Designing a minibinder against a Paraprevotella DUF1573 protein

A phenylalanine on a beta strand, with valine, proline and leucine nearby, marks this site on the DUF1573 domain-containing protein from Paraprevotella. The starting 64-residue minibinder lays its second and third strands over that hydrophobic patch, while its first strand pairs with a separate stretch of target backbone.

Target: MKALKIILLAGLYTILPGCNNTNPPHTVMDKGENATDTTTTSLQWETQRYDFGTVDKARIKNVRFDIGMKNLGDKPIAIQKVDVSCGCMKAEFAPEPILPSQDSKLSVNINTGNLSGQFSKVLFVTSTASKEPQLIRIVGRITE

Starting binder: SDEEIINFFKEYIEEQVKKKVKPSDEGKRKAYRLKVEYDGKIYKFKVYVVLMDGEYAFLIRYLN

Modelled complex:
């Protein structure tokens, strides 16, 4: 005579069907491209690393400078967007296309109010000159 | 809009990409393509990241 032990775990399989989508998103990530910012473009920058030097924030509440650029190509180039890595920094550019051989500028403003010590931030510049963004590094030091 | 979608996933995307960026990547612009499955839909992104002086800078593009 076979002793049948019935385990009452069957009730644990009847879970309410209310599927809950509070779970975190599922991600599949392709291998990153280990590209240094060597994007070859016809848009030439005066520099891709601008050092504004040392600034005393008791005297200077806003650091302002321009970074020049030139269209070395044979087609108009439009700056489409500049993304900044810090809310303390703003960048402005002319909305009109830069014609062949024409100069333009990127105007940068940094509010010093909540800053101190080493400054090291990045601009991502999107333009019609390239599918990839160009990187401009902004560095300096803010003293009391 | 694309901005609304990016903003919705921004913190999650940044967390996932930070896991892939190593200290040896300092100063390098890296790019990743992400497929994020959420609520039965797949969202595709291109993410640019640079680690500079212990801070991350991100640019996120929505590809759908």
């Amino acid at each position: 005579m076979k002793a049948l032990k019935i385990i009452l775990l069957a009730g644990l399989y009847t879970i309410l069907p209310g599927c809950n989508n509070t779970n975190p998103p599922h991600t599949v990530m392709d291998k990153g491209e280990n590209a240094t910012d060597t994007t070859t473009t016809s848009l030439q920058w005066e520099t891709q690393r601008y050092d504004f030097g040392t600034v005393d924030k008791a005297r200077i509440k806003n650091v302002r400078f321009d970074i020049g650029m030139k269209n070395l190509g044979d087609k108009p180039i439009a700056i489409q967007k500049v993304d900044v890595s810090c809310g303390c920094m703003k960048a402005e550019f002319a909305p009109e296309p830069i014609l062949p051989s024409q100069d333009s500028k990127l105007s940068v403003n940094i509010n010093t109010g909540n800053l101190s010590g080493q400054f090291s931030k990045v601009l991502f510049v999107t333009s019609t000159a390239s599918k990839e963004p160009q990187l401009i590094r902004i560095v300096g030091r803010i003293t009391e | 809009s694309d901005e609304e979608i990016i903003n919705f996933f921004k913190e999650y995307i940044e967390e996932q990409v930070k896991k892939k960026v190593k200290p040896s990547d300092e100063g390098k612009r890296k790019a990743y393509r992400l497929k994020v499955e959420y609520d039965g839909k797949i969202y595709k992104f291109k993410v640019y990241v640079v680690l500079m002086d212990g801070e991350y800078a991100f640019l996120i593009r929505y590809l759908n």

Every structure and every effect on binding here comes from computation, not experiment. Each step makes two substitutions in the template, meaning the best design so far, so neither is tested alone. Residues belong to the binder unless marked as the target's.

Step 1, K35Y with D39T, is expected to lower affinity for the target. K35 pairs with target V28 through its backbone, and loop residue D39 only grazes the target. Tyrosine could keep that pairing, and the variant cannot be placed reliably, so the loss is unexplained.

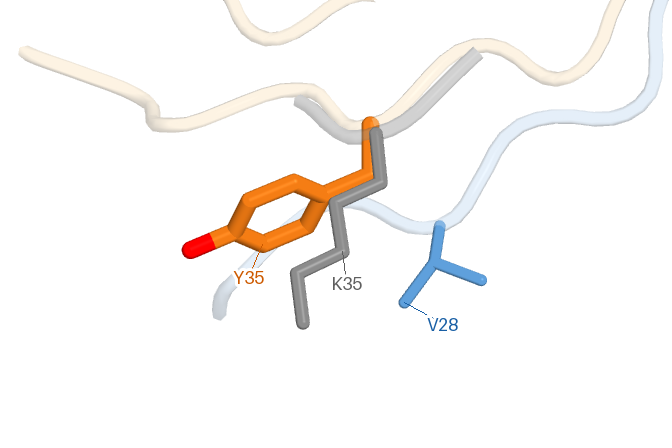
K35Y beside target V28, with the old side chain gray, the new one orange and target residues blue. These views use one predicted model apiece and draw its polar contacts as dashes; only those that persist from model to model count as bonds in the text.

Step 2, A31N with Y48K, produces much looser predicted binding than the template. A31 pairs with target E33, while Y48 on the second strand rests on target P133 and hydrogen-bonds to target E132. No dependable complex emerges, but lysine, despite its suitable charge, probably cannot replace the ring's broad surface.

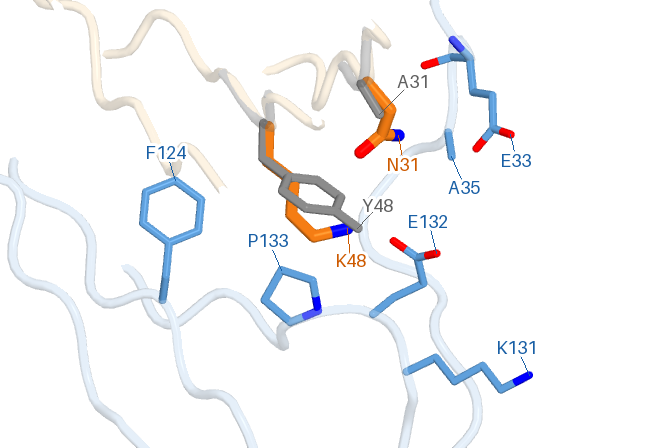
A31N and Y48K, overlaid on the earlier pose, near target E33, E132 and P133.

In step 3, the K20I and M52V variant's predicted affinity is maintained, and the template stays. On the helix, isoleucine meets target M29 as lysine did. On the second strand, valine keeps target V122 and R137 but gives up target S120 and K121, suggesting that methionine's full reach is dispensable.

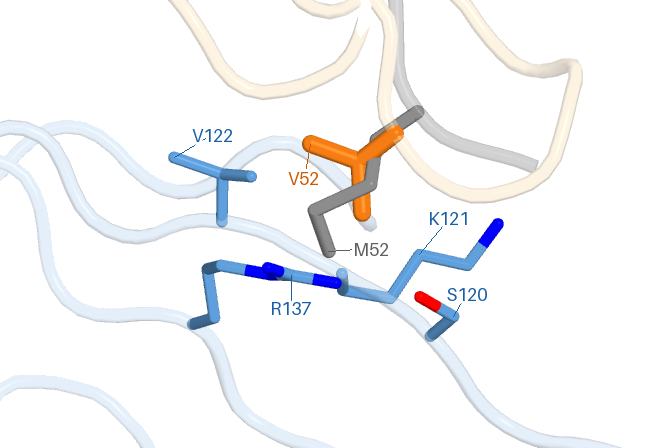
M52V with target S120, K121, V122 and R137.

With F9Y and L59Q in step 4, modelled binding suffers. F9 on the helix has no steady target contact, whereas L59 on the third strand sits against target D83, F124 and P133. A polar amide plausibly suits those two rings less well, though the variant's placement is uncertain.

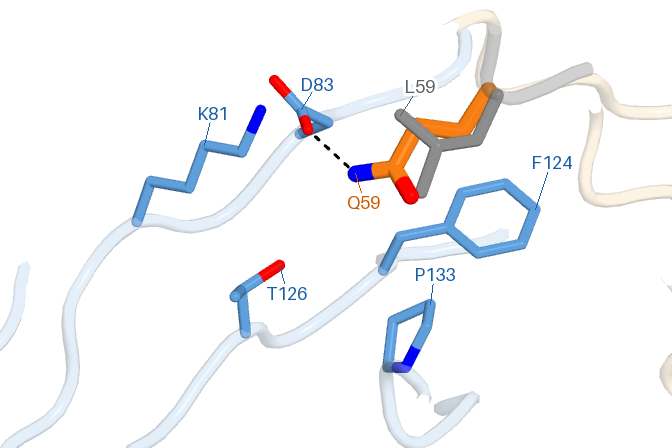
L59Q near target D83, F124 and P133.

Step 5, K35E with E37G, is expected to leave affinity intact and is not carried forward. These first-strand positions keep their backbone hydrogen bonds to target V28 and H26, although glycine loses the packing against that histidine. The pairing seems to matter more than these particular side chains.

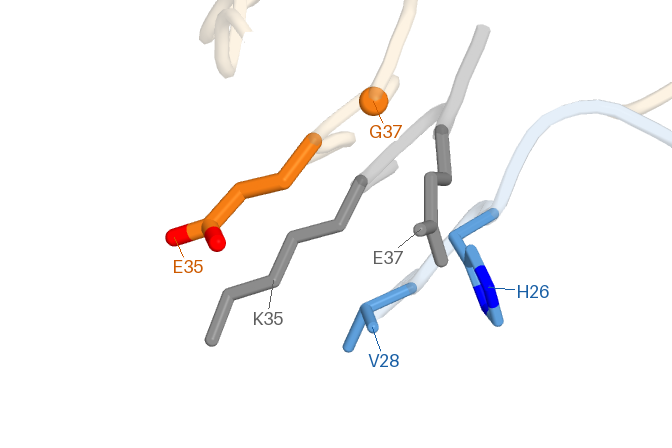
K35E and E37G opposite target V28 and H26.

Step 6, V36I with A57Y, gives looser computed binding than the template. V36 on the first strand only brushes the target, while A57 on the third fits against target V122 and F124. Tyrosine may be too large for that space, but there is no trustworthy model to confirm it.

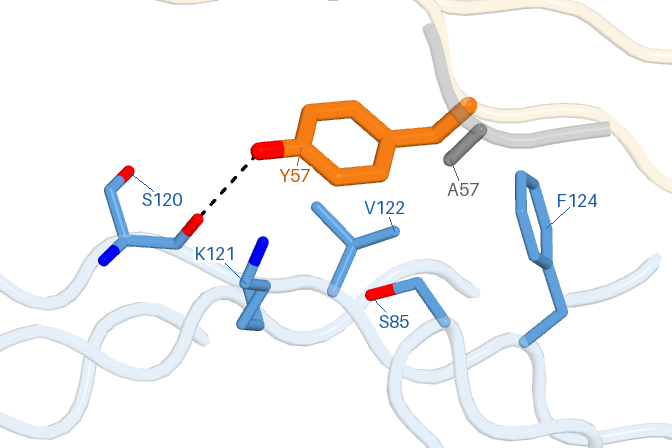
A57Y near target S85, V122 and F124.

In step 7, the K35T and M52H variant's predicted affinity decreases. Its geometry is unresolved. Threonine should still allow backbone pairing with target V28, so one possibility is that a rigid histidine fits poorly where flexible methionine lay across target V122 and R137.

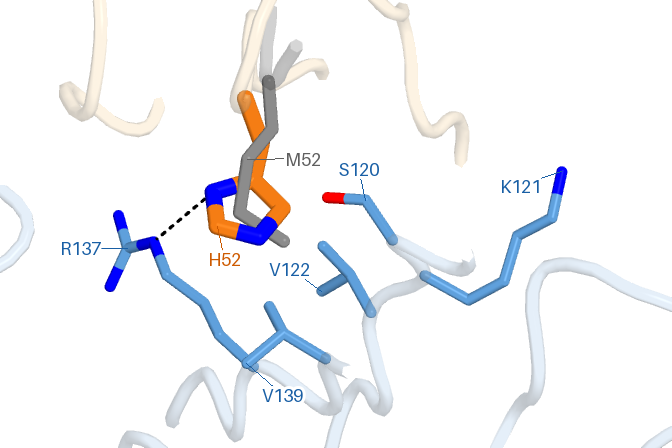
M52H near target S120, V122 and R137.

As for Y12S with L34W in step 8, predicted binding suffers. Y12 on the helix covers and hydrogen-bonds to target P25 and T27, and L34 on the first strand touches target T27 and M29. Serine may fall short or tryptophan may crowd the seam; the model is too uncertain to say.

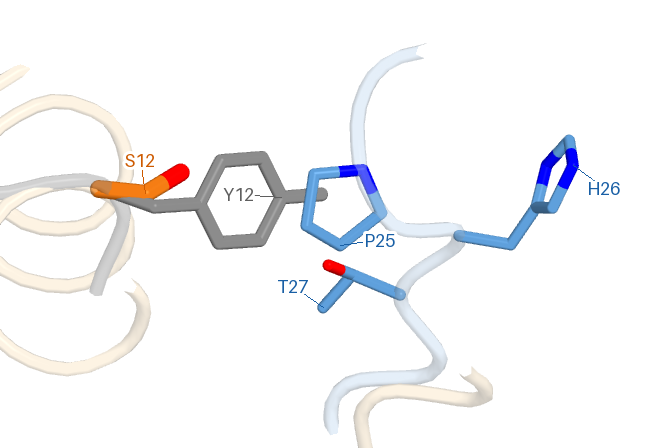
Y12S, overlaid on the earlier pose, near target P25, H26 and T27.

Step 9, Q16K with K20R, is expected to raise affinity. Helix position 16 stays at the fringe of target T27 and M29. R20 keeps the contact with target M29 and adds a hydrogen bond to the backbone of target D30, while R33 loses its salt bridge to target E33. Arginine's ability to pack with its stem and donate a bond from its tip may explain the gain. Both substitutions enter the template.

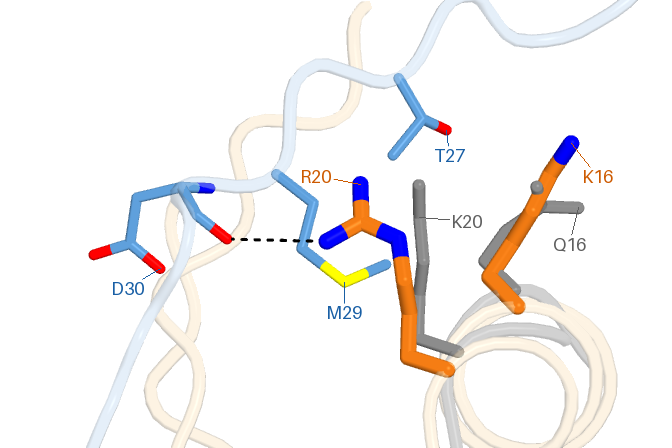
K20R and Q16K with target T27, M29 and D30.

Step 10, Y12V with Y48I, produces looser predicted binding than this new template. The replacements still touch target P25 and P133, respectively, but the hydrogen bonds to target T27 and E132 disappear. Hydrophobic contact alone appears insufficient at one or both positions.

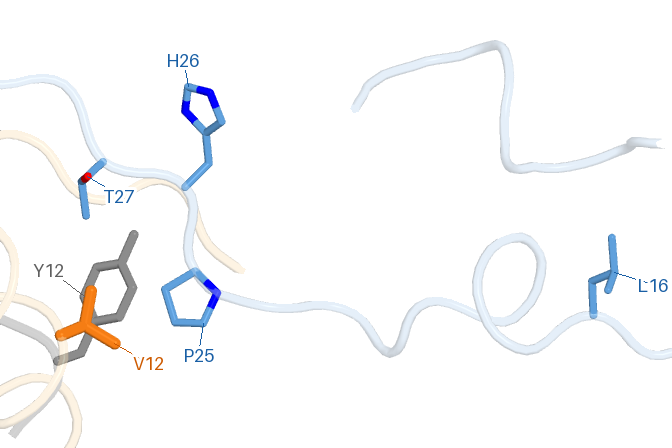
Y12V near target P25, H26 and T27.

In step 11, the Y38L and L59Y variant's computed affinity decreases sharply. Y38 on the first strand lay against target P25 in the starting model, and L59 sits on the patch around target F124. No reliable structure results, but removing the first ring may cost contact, and adding one at 59 may overfill the patch.

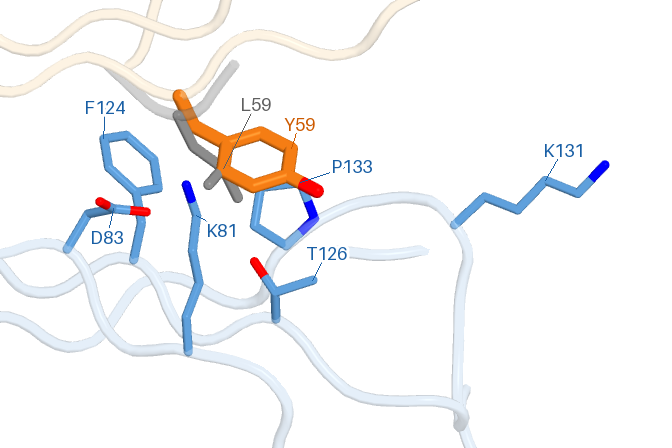
L59Y near target D83, F124 and P133.

With K16W and R33N in step 12, modelled binding suffers. Tryptophan settles onto target T27 and M29, but R20 loses its hold on target M29 and D30. On the first strand, position 33 trades backbone bonds with target D30 for a hydrogen bond to target E33. The new contacts apparently displace more valuable ones.

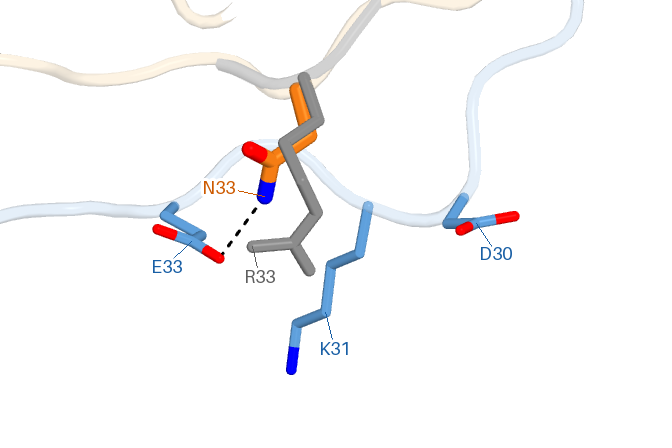
R33N with target D30, K31 and E33.

Step 13, K30Y with V36L, is expected to leave affinity about the same. Both first-strand positions go from glancing to firmer contact, Y30 with target N34 and L36 with target P25. V50 loses target V122, which may offset those gains. The template is unchanged.

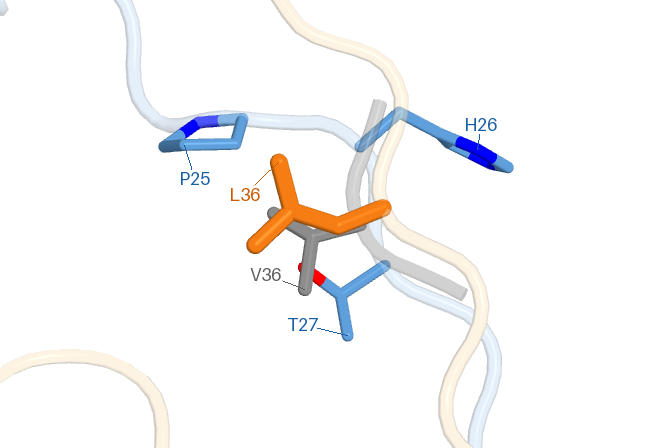
V36L beside target P25, H26 and T27.

Step 14, V36A with F58E, yields looser predicted binding than the template. Neither position makes much target contact before or after, yet the binder shifts and Y12 loses its hydrogen bond to target T27. These hydrophobic residues may support the binder's own fold, making the effect indirect.

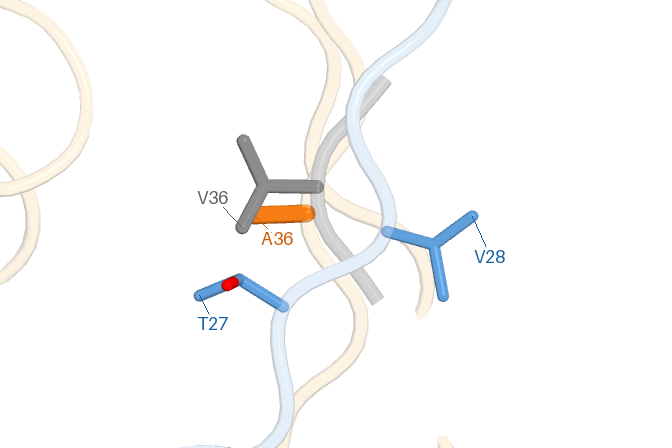
V36A near target T27 and V28, with the old binder overlaid on the new pose.

In step 15, the A57T and R61Y variant's predicted affinity falls steeply. On the third strand, branched threonine may crowd target V122 and F124 where alanine fit, and tyrosine may not reproduce arginine's hydrogen bond to target T126. Without a dependable complex, both explanations are tentative.

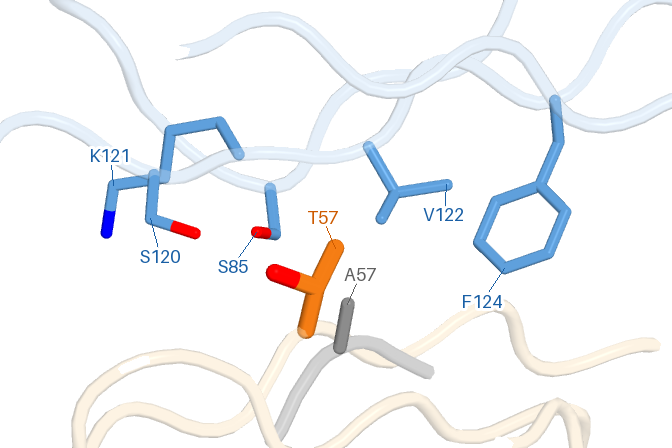
A57T near target S85, V122 and F124.

For R20N with F58L in step 16, computed binding suffers. Asparagine still touches target M29 but misses the backbone of target D30, consistent with arginine's reach being useful. Position 58 on the third strand stays marginal to target F124, though leucine could alter internal packing.

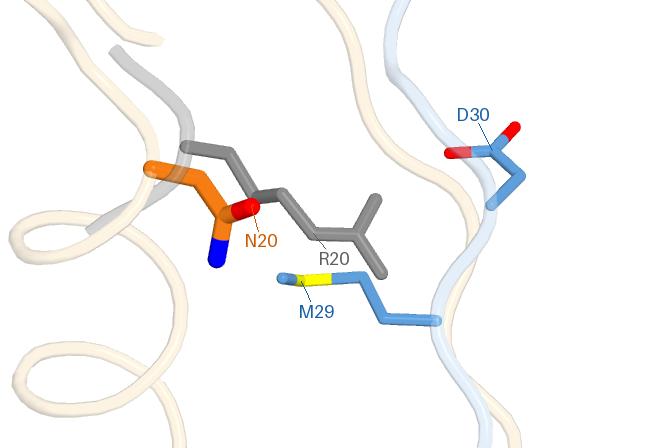
R20N with target M29 and D30.

Step 17, V36S with Y48S, is expected to lower affinity. S36 gains a hydrogen bond to target T27, but Y12 loses its own, and R20 releases target D30. S48 hardly reaches target E132 and P133, so a hydroxyl without the ring seems a poor substitute for tyrosine.

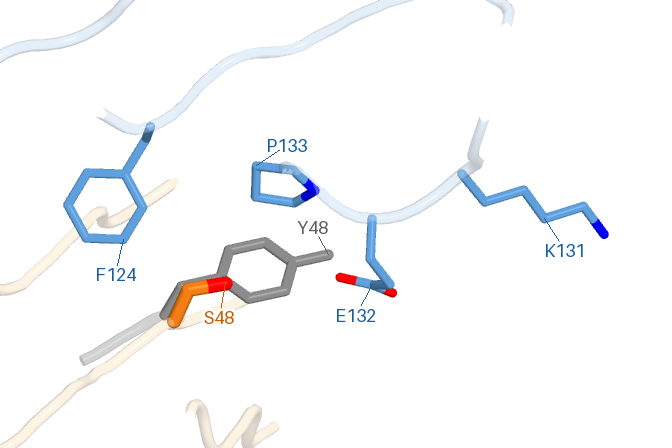
Y48S near target F124, E132 and P133.

Step 18, R29F with M52E, produces much tighter predicted binding than the template. In its loop, R29 touched target L135 and bonded to the backbone of target P133. F29 instead nestles among target A35, F124 and L135 and pairs with the backbone of target A35. E52 exchanges methionine's packing for a salt bridge to target R137. An aromatic ring in a hydrophobic cluster and an acid facing arginine could both contribute, and both are kept.

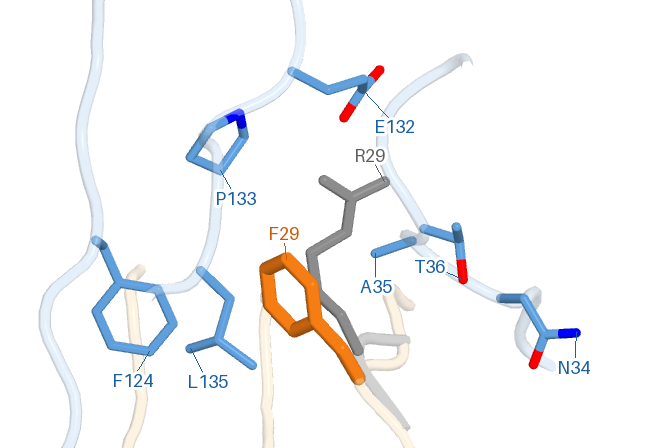
R29F near target A35, F124, P133 and L135.

The best design overall is this one, carrying Q16K, K20R, R29F and M52E, and it is predicted to bind much more tightly than the start.

Final binder: SDEEIINFFKEYIEEKVKKRVKPSDEGKFKAYRLKVEYDGKIYKFKVYVVLEDGEYAFLIRYLN

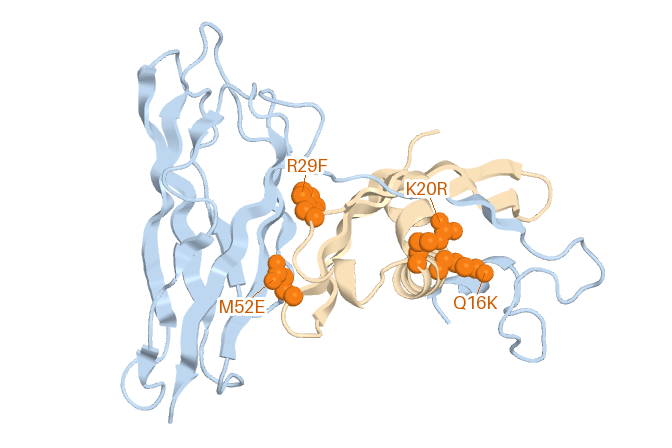
The final complex, with the target pale blue, the binder pale orange and side chains that differ from the start as orange spheres.

The predictions favor a binder that pairs its first strand with the target's backbone through positions 31, 33, 35 and 37, supported from the helix by tyrosine at 12 and a long hydrogen-bond donor, arginine, at 20. Around target F124, they favor phenylalanine at 29, small alanine at 57 and medium-sized leucine at 59. At the rim, the preferred design matches polar partners: Y48 with target E132, E52 with target R137 and R61 with target T126.

Because the substitutions come in pairs, the cautions are inferences. The predictions argue against replacing the tyrosines at 12 and 48, enlarging 57, making 59 polar or bulky, or disturbing F58 just because it hardly meets the target. They also discourage adding contacts at the expense of existing backbone hydrogen bonds.